# Designing a nanobody against a PadR family regulator

The target was a PadR family transcriptional regulator from Halobacteria, possibly a single domain of the full protein. Its binding site was mostly helical, with nonpolar side chains set among charged and polar ones.

Target sequence: MATFTGFQRDQLMVIAGLDNPSGQALKEDLEKEYDSEINHGRLYPNLDTLVYSGFVEKGTIDRRTNSHQITEEGRSALTDHLEWEQQYF

Starting nanobody, 126 residues: EVQLVESGGGLVQPGGSLRLSCAASGRFARYLNMAWFRQAPGQEREFVAGINANGGSTLYADSVRGRFTNSRDNSKNTLYLQMNSLRAEDTAVYYCAAMLSTGGSPYIPASDVIYWGQGTLVTVSS

In silico complex, binder last:
């Protein structure tokens, strides 16, 4: 069952694999995998949706920079999604 | 979609060495924790060695600690298992496995594995 978009799935995978990344660190790693630029207008609204849905928890690195951690709910949802994709490919 | 393909299995004498490879394909595979499991005839799959996504932390089953080295090359999306001082009891089909990273921990329970390879046979025979 898809509870997030493909882009949001990719955000969750990178967040799970990094240690509490900033939005900029997330952006840079996604850009490496996509081999293209990702603007703030795509990155942050999708990330905010994941936070609102309870799949990502925001923390603080410093006054200007948030950290992002996948929640247990996010991890479970992502795992279910990836297992679902595997059945059909 | 992530896919895992093992290679490097074969027949080797006790005390010998063998290097297994697992090629991971698919976007974002490098952000997964990866592991080697093995299954001997009549046995359940058992954890052999795990490594976290960034390669900074590894975990080994007691039976292989000191003899096997698990490593990954994220530029090639490849997991390696260097097996030294092989024993007859190491005979098994070796599987590459991947799951979501768990905050830097290299532990991978079999029930949490999302992706399995097809396996590669290692036979240690005198």
């Amino acid at each position: 069952m898809a509870t997030f978009t493909g882009f949001q799935r990719d955000q969750l995978m990178v967040i799970a694999g990094l240690d509490n990344p900033s939005g900029q660190a997330l952006k840079e790693d996604l850009e490496k995998e996509y081999d293209s630029e990702i603007n703030h207008g795509r990155l942050y609204p999708n990330l905010d949706t994941l936070v609102y849905s309870g799949f990502v928890e925001k923390g603080t690195i410093d006054r200007r920079t948030n950290s992002h951690q996948i929640t247990e709910e996010g991890r479970s949802a992502l795992t279910d999604h990836l297992e679902w994709e595997q059945q059909y490919f | 979609e992530v896919q895992l393909v093992e290679s490097g299995g074969g027949l080797v004498q006790p005390g010998g060495s063998l290097r297994l490879s697992c090629a991971a394909s698919g976007r974002f595979a490098r952000y997964l924790n990866m592991a080697w499991f093995r299954q001997a005839p009549g046995q359940e799959r058992e954890f052999v060695a795990g490594i976290n996504a960034n390669g900074g932390s590894t975990l080994y089953a007691d039976s292989v600690r000191g003899r096997f080295t698990n490593s990954r090359d994220n530029s090639k999306n490849t997991l390696y298992l260097q097996m030294n001082s092989l024993r007859a009891e190491d005979t098994a089909v070796y599987y590459c496995a991947a799951m979501l990273s768990t905050g830097g921990s290299p532990y991978i329970p079999a029930s949490d594995v999302i992706y399995w390879g097809q396996g590669t046979l290692v036979t240690v025979s005198s």

Residues are numbered sequentially along each chain, without an antibody numbering scheme. Every structure and outcome here came from computer prediction, and none from a laboratory measurement.

At the start, the nanobody's CDR1 loop lay against the target's Asp10 to Leu18 and Asp29 to Tyr34. Its CDR3 loop reached the target's Ala16 and the helix bearing Arg75 to Gln86. Each candidate was made by mutating the current lead, initially the starting nanobody, and was judged against it.

## 1. Positions 28 and 115

The first candidate changed phenylalanine 28 to tyrosine in CDR1 and tyrosine 115 to lysine in CDR3. Predicted affinity decreased sharply, and both were discarded.

Phe28 had nestled among the target's Asp10, Met13, Val14, Leu30, Glu33 and Tyr34. Tyrosine added a hydrogen bond to Asp10 but lost Leu30 and Tyr34. Lys115 hydrogen-bonded to the target's Gln86, where the ring had packed, while the binder's Ile114 lost its own bond to Gln86. New polar contacts apparently did not cover these losses, though neither mutation could be blamed alone.

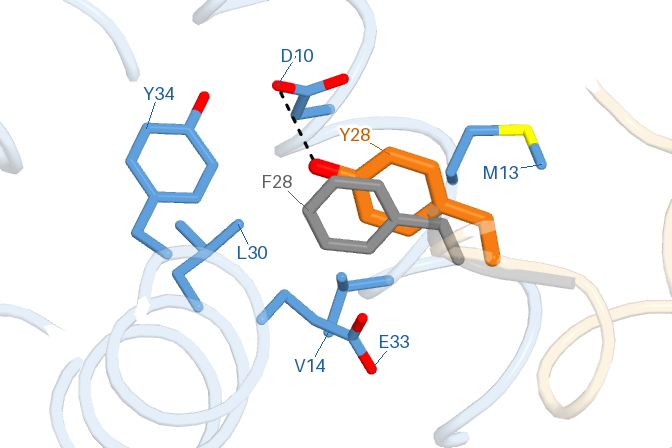
Phenylalanine 28 to tyrosine near the target's Asp10, Leu30 and Tyr34, with the old side chain gray, the new one orange and target residues blue. Each close-up shows one of several predicted models, with close polar atoms joined by dashes; the text counts only contacts that most of the models share.

## 2. Positions 101 and 114

In CDR3, serine 101 to aspartate came with isoleucine 114 to arginine. The pair was expected to hurt badly and was dropped.

No reliable complex emerged. Ser101 had hydrogen-bonded to the target's Ala16 backbone and Arg75, while Ile114 had rested on Thr79 and Leu82. Either new charge might have been hard to accommodate.

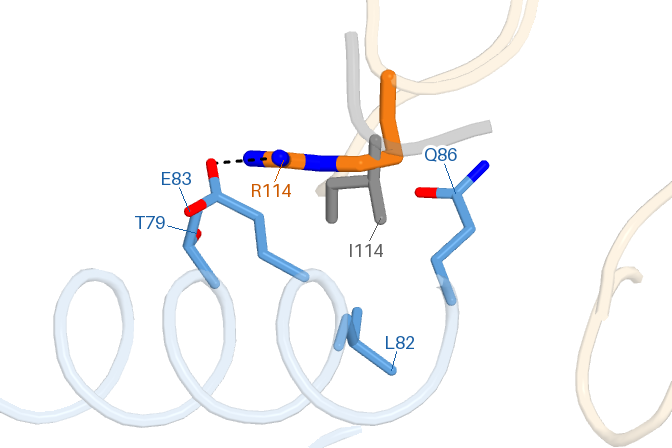
Isoleucine 114 to arginine beside the target's Thr79, Leu82, Glu83 and Gln86.

## 3. Position 114

Isoleucine 114 to lysine, on its own, caused a large decrease in predicted affinity and was rejected.

Again the nanobody could not be placed with confidence. Although the target's Glu83 was nearby, a flexible, charged side chain was probably a poor substitute for isoleucine's compact hydrocarbon against Thr79 and Leu82.

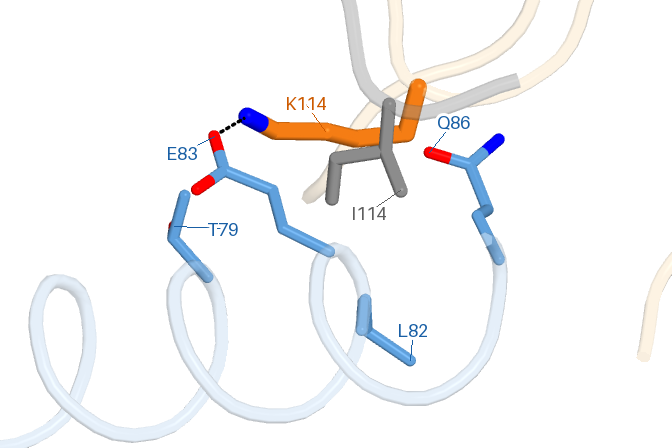
Isoleucine 114 to lysine beside the target's Thr79, Leu82 and Glu83.

## 4. Position 102

With threonine 102 to glutamine in CDR3, predicted affinity was essentially unchanged, so the current lead stayed.

Threonine had only grazed the target's Arg75, and the longer glutamine packed against it. Meanwhile, the binder's Glu1 came near the target's like-charged Glu85, possibly offsetting any benefit.

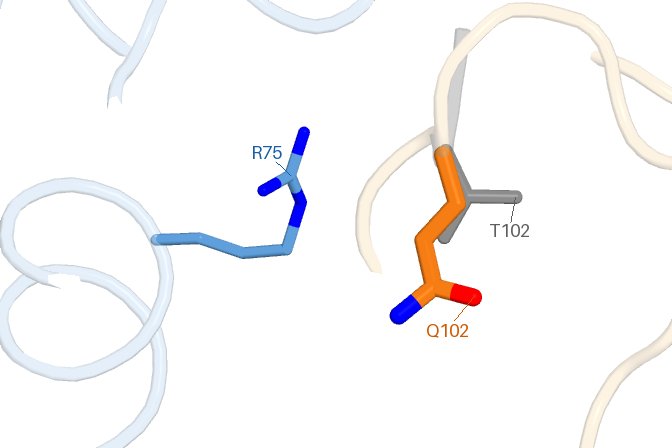
Threonine 102 to glutamine next to the target's Arg75.

## 5. Position 31

Changing tyrosine 31 to arginine in CDR1 was expected to hurt severely, and tyrosine was retained.

Tyr31 had contacted the target's Val14, Gly17, Leu18, Asp29 and Glu33, with a hydrogen bond to Asp29. Arginine might seem a natural partner for those acids, yet it yielded no credible binding arrangement. The nonpolar part of this patch likely needed the ring.

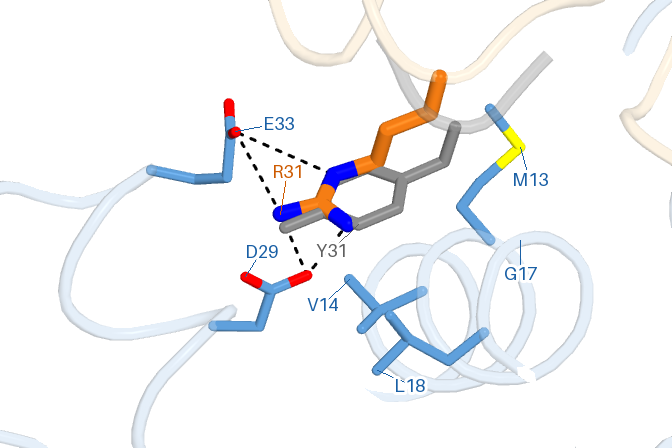
Tyrosine 31 to arginine among the target's Val14, Leu18, Asp29 and Glu33.

## 6. Position 31

Tyrosine 31 to methionine decreased predicted affinity and was set aside.

Methionine preserved packing on the target's Val14, Gly17, Leu18 and Asp29, but lost Glu33 and the hydrogen bond. The binder's Leu32 also left the target's Met13, while its Arg27 gained a salt bridge to Asp10. A long nonpolar chain seemed to do only part of tyrosine's job.

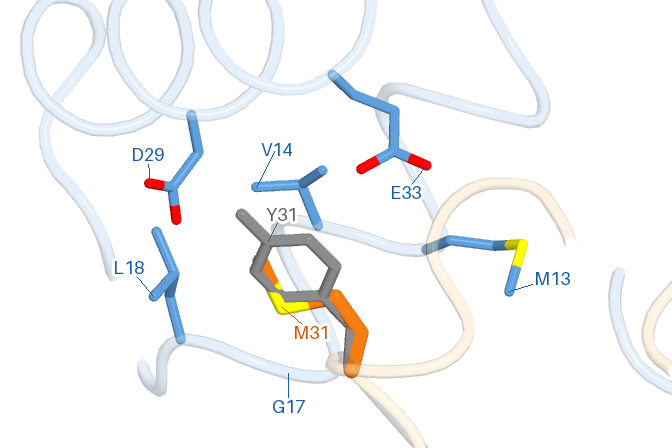
Tyrosine 31 to methionine among the target's Val14, Gly17, Leu18 and Asp29.

## 7. Position 32

Next came leucine 32 to phenylalanine in CDR1. Predicted affinity increased, and this candidate became the current lead.

Leucine had touched only the target's Met13, whereas the larger ring also reached Leu82. Bridging these nonpolar side chains plausibly buried more hydrophobic surface, enough to outweigh a lost salt bridge between the binder's Arg30 and the target's Asp29.

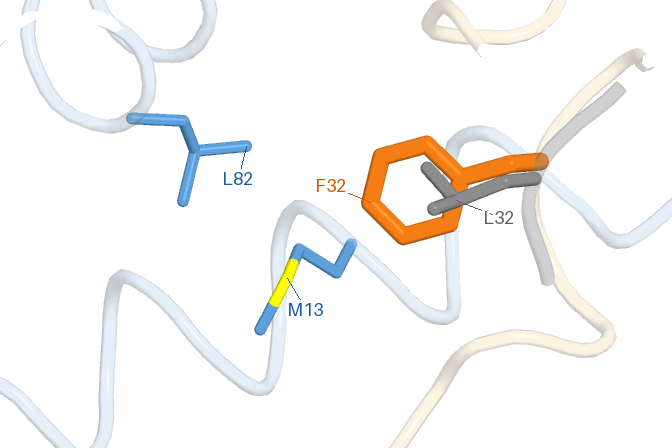
Leucine 32 to phenylalanine beside the target's Met13 and Leu82.

## 8. Position 114

Isoleucine 114 to leucine was expected to hurt, so it went no further.

The backbone hydrogen bond to the target's Gln86 survived, as did packing on Leu82, but the side chain traded Thr79 for Glu83. These isomers differ in where they branch, which suggested that shape mattered here as well as hydrophobicity.

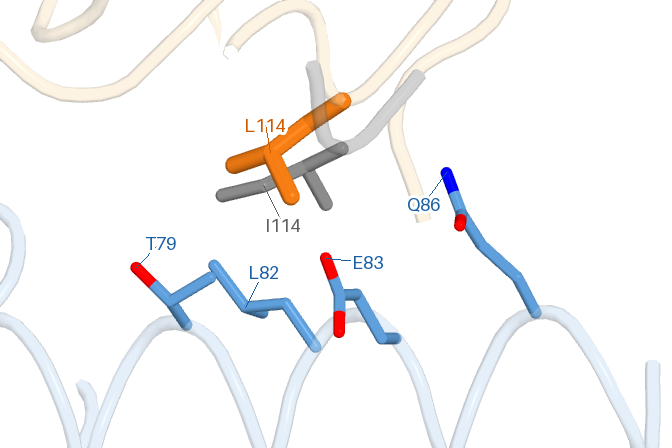
Isoleucine 114 to leucine beside the target's Thr79, Leu82, Glu83 and Gln86.

## 9. Position 28

Phenylalanine 28 to tyrosine returned, this time alone. Predicted affinity decreased, and phenylalanine stayed.

Tyrosine again lost the target's Leu30 and Tyr34, and its backbone no longer bonded to Glu33. The binder's neighboring Tyr31 also lost packing on Asp29 and Glu33. The extra hydroxyl probably kept the ring from settling fully into its pocket.

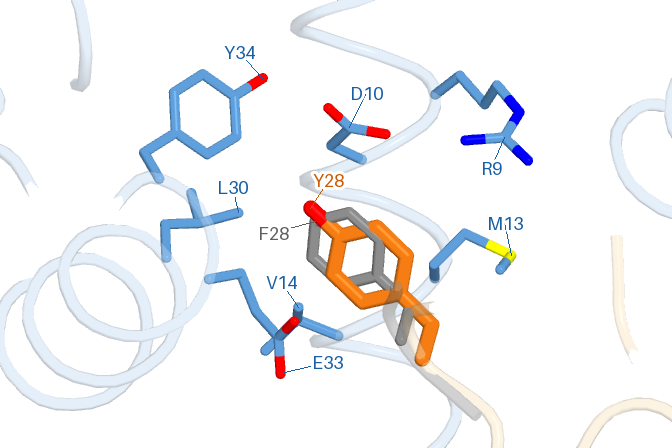
Phenylalanine 28 to tyrosine among the target's Asp10, Met13, Leu30, Glu33 and Tyr34.

## 10. Positions 101 and 102

This candidate combined serine 101 to proline with threonine 102 to leucine. Together they were expected to help, and both entered the current lead.

Pro101 kept serine's backbone hydrogen bond to the target's Arg75 and added packing on Ala16. Leu102 lay against Arg75, which threonine had scarcely reached. The binder's Leu100 gained a backbone bond to Arg75 and contact with Leu82, and its Asp112 formed a salt bridge with Arg75. Proline may have stiffened the loop while leucine covered the arginine's hydrocarbon stem, but their contributions were not separated.

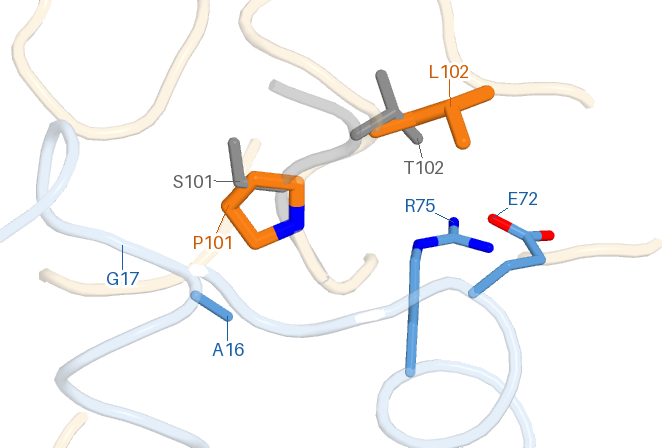
Serine 101 to proline and threonine 102 to leucine near the target's Ala16, Glu72 and Arg75.

## 11. Position 28

Predicted affinity decreased with phenylalanine 28 to leucine, which was not kept.

Leucine still touched the target's Asp10, Met13 and Glu33, but lost Val14, Leu30 and the backbone bond to Glu33. Although nonpolar, it was apparently too small to fill the space.

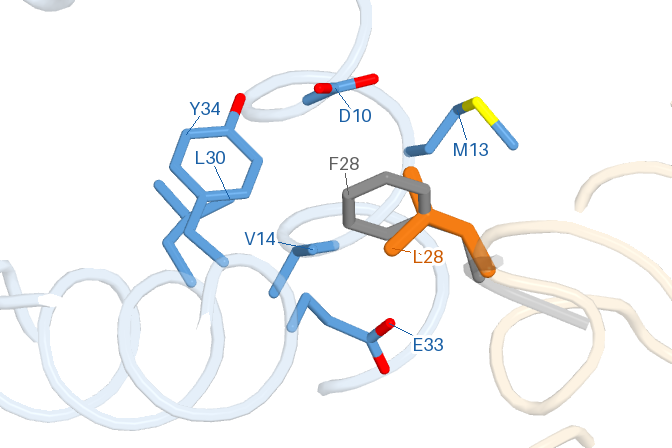
Phenylalanine 28 to leucine among the target's Met13, Val14, Leu30 and Glu33.

## 12. Positions 28 and 31

Phenylalanine 28 to proline was paired with tyrosine 31 to phenylalanine. Predicted affinity decreased steeply, and neither was carried forward.

The prediction gave no trustworthy complex. Proline removed the aromatic ring that had reached the target's Val14 and Leu30, and Phe31 lacked the hydroxyl for bonding to Asp29. Either could have contributed.

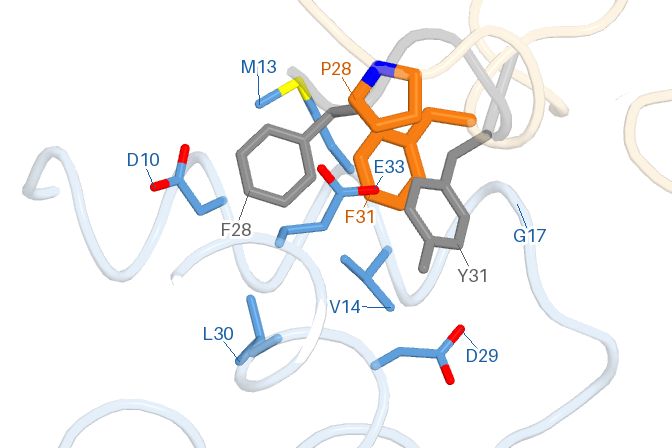
Phenylalanine 28 to proline and tyrosine 31 to phenylalanine, laid onto the earlier design's pose near the target's Val14, Asp29 and Leu30.

## 13. Positions 100 and 113

Leucine 100 to proline and valine 113 to arginine, both in CDR3, were together expected to hurt greatly and were abandoned.

The nanobody's position became uncertain. Leu100 had packed along the target's Arg75, Leu78, Thr79 and Leu82, while Val113 had only brushed Glu83. Losing leucine's reach was a plausible cause, but the new arginine could not be ruled out.

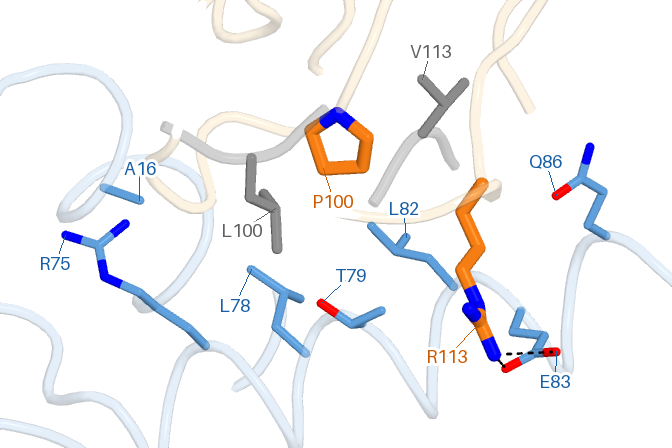
Leucine 100 to proline and valine 113 to arginine along the target's Arg75, Leu78, Thr79, Leu82 and Glu83.

## 14. Position 28

Phenylalanine 28 to histidine lowered predicted affinity, leaving the current lead in place.

Histidine held on to only the target's Asp10 and Met13, and the binder's Tyr31 again lost packing on Asp29 and Glu33. A smaller, more polar ring seemed unable to stand in for phenylalanine.

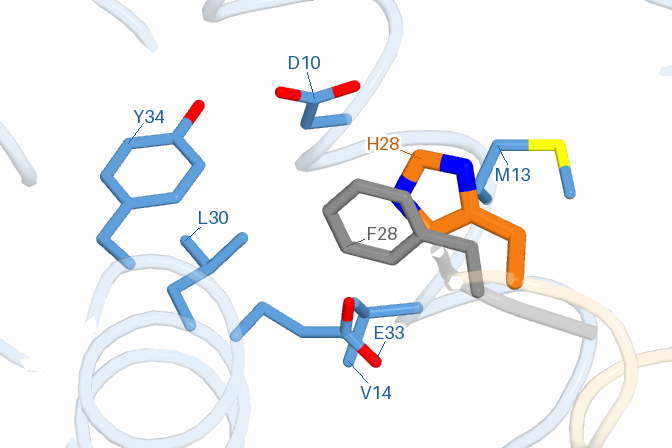
Phenylalanine 28 to histidine among the target's Asp10, Met13, Val14 and Leu30.

## 15. Position 31

A large decrease in predicted affinity followed tyrosine 31 to leucine, and the mutation was rejected.

Leucine touched the target's Met13, Val14 and Gly17, but lost Leu18, Asp29 and Glu33. Salt bridges appeared from the binder's Arg27 and Arg30, while the one between its Asp112 and the target's Arg75 vanished. Leucine's shorter reach may explain why it fared worse than methionine had.

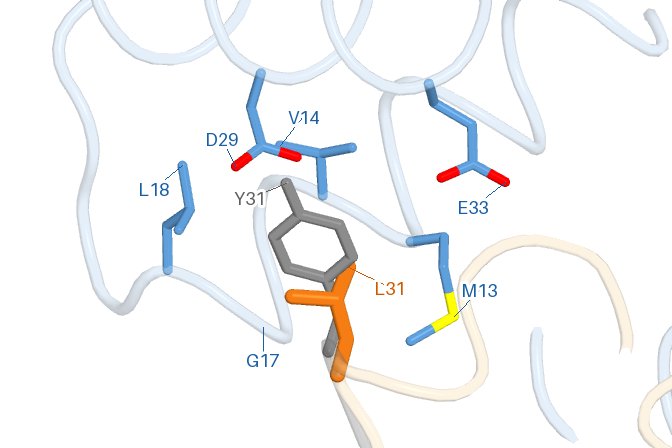
Tyrosine 31 to leucine among the target's Met13, Val14, Gly17 and Asp29.

## 16. Positions 102 and 114

Leucine 102 to phenylalanine accompanied isoleucine 114 to leucine. The combination was expected to hurt and was not adopted.

Phe102 packed on the target's Arg75 as leucine had, though the binder's Leu100 lost its packing there. Leu114 once more swapped the target's Thr79 for Glu83. That mutation had already been unfavorable alone, so it may have explained this decrease, leaving the effect of Phe102 unclear.

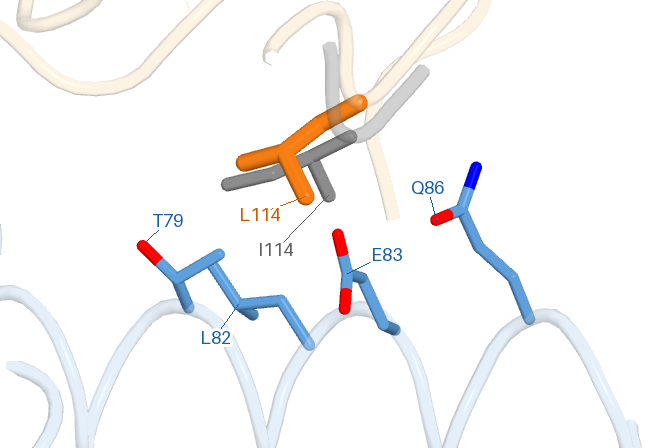
Isoleucine 114 to leucine near the target's Thr79, Leu82 and Glu83.

## 17. Position 99

Methionine 99 to alanine in CDR3 increased predicted affinity, making this candidate the current lead.

Both side chains made only marginal contact with the target's Arg75, so the contacts did not explain the gain. Less bulk may have let the loop settle more easily, but that was conjecture.

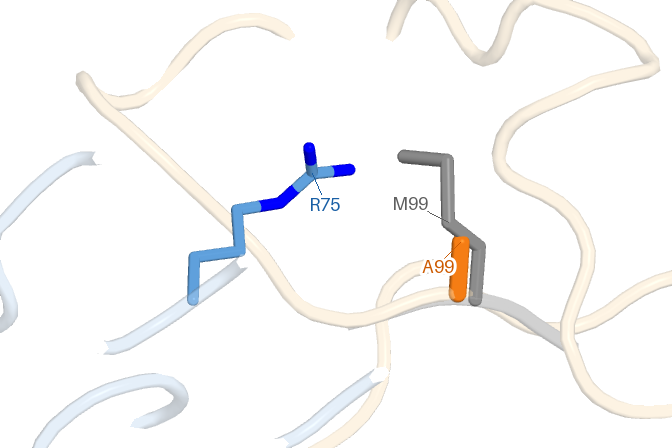
Methionine 99 to alanine near the target's Arg75.

## 18. Positions 31 and 32

With tyrosine 31 to valine and phenylalanine 32 to tyrosine, predicted affinity decreased greatly, and both were discarded.

Valine retained only the target's Met13 and Gly17, losing the rest of tyrosine's packing and its bond to Asp29. Tyr32 still bridged Met13 and Leu82. Earlier results made position 31 the likelier cause, without proving it. New salt bridges from the binder's Arg30 to the target's Asp29 and Glu33 did not rescue the candidate.

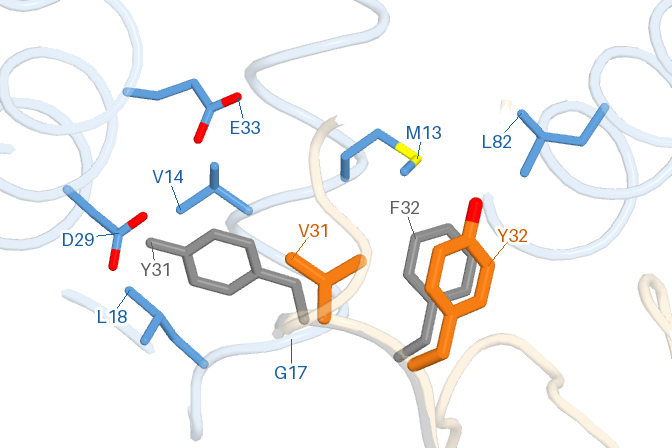
Tyrosine 31 to valine and phenylalanine 32 to tyrosine near the target's Met13, Gly17, Asp29 and Leu82.

## 19. Positions 30 and 114

Arginine 30 to histidine in CDR1 came with isoleucine 114 to phenylalanine. The pair was expected to hurt considerably and was dropped.

His30 hydrogen-bonded to the target's Glu33, which arginine had hardly touched. Phe114 packed on Thr79, Leu82 and Glu83 but lost the backbone bond to Gln86, and the binder's Tyr115 left Gln86 too. The bulky ring may have displaced this end of CDR3, although histidine's part remained unknown.

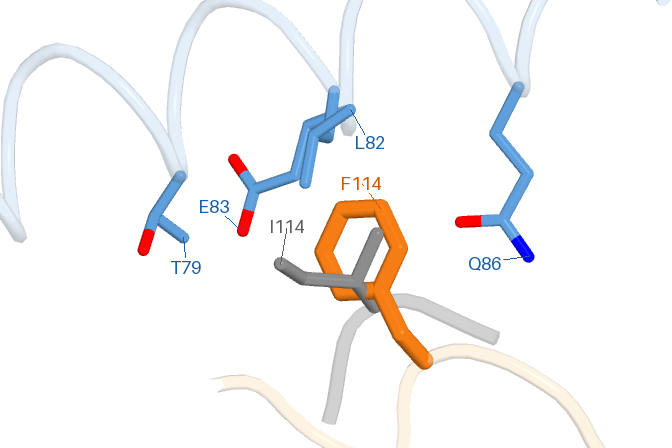
Isoleucine 114 to phenylalanine beside the target's Thr79, Leu82, Glu83 and Gln86.

## The final design

The best design came from candidate 17. It carried leucine 32 to phenylalanine, methionine 99 to alanine, serine 101 to proline and threonine 102 to leucine. Its interface was modelled with confidence, and its predicted affinity was far above that of the starting nanobody.

Final sequence: EVQLVESGGGLVQPGGSLRLSCAASGRFARYFNMAWFRQAPGQEREFVAGINANGGSTLYADSVRGRFTNSRDNSKNTLYLQMNSLRAEDTAVYYCAAALPLGGSPYIPASDVIYWGQGTLVTVSS

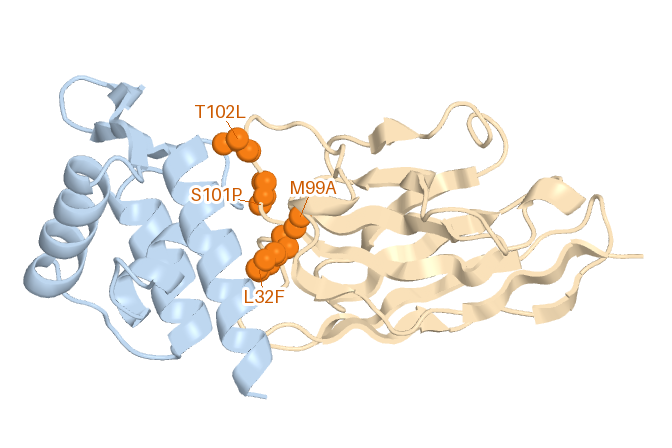
The whole final complex, with the target pale blue, the binder pale orange and the side chains that differ from the start as orange spheres.

## What this target wanted

In CDR1, the predictions favored aromatic side chains with distinct jobs. Phe28 filled the pocket around the target's Met13, Val14 and Leu30. Tyr31 covered Val14, Gly17 and Leu18 while hydrogen-bonding to Asp29, and Phe32 linked Met13 to Leu82.

In CDR3, they favored close nonpolar packing supported by backbone hydrogen bonds. Leu100 lay along the target's Arg75, Leu78 and Thr79. The pair Pro101 and Leu102 covered Ala16, Glu72 and Arg75, with the binder's Asp112 supplying a salt bridge to Arg75. Ile114 fitted against Thr79 and Leu82 while its backbone bonded to Gln86. A small side chain was preferred at position 99.

The predictions argued against smaller or more polar residues at 28, losing the tyrosine at 31, and charge or altered shape at 114. Despite the site's many acidic residues, new salt bridges and hydrogen bonds did not make up for lost packing.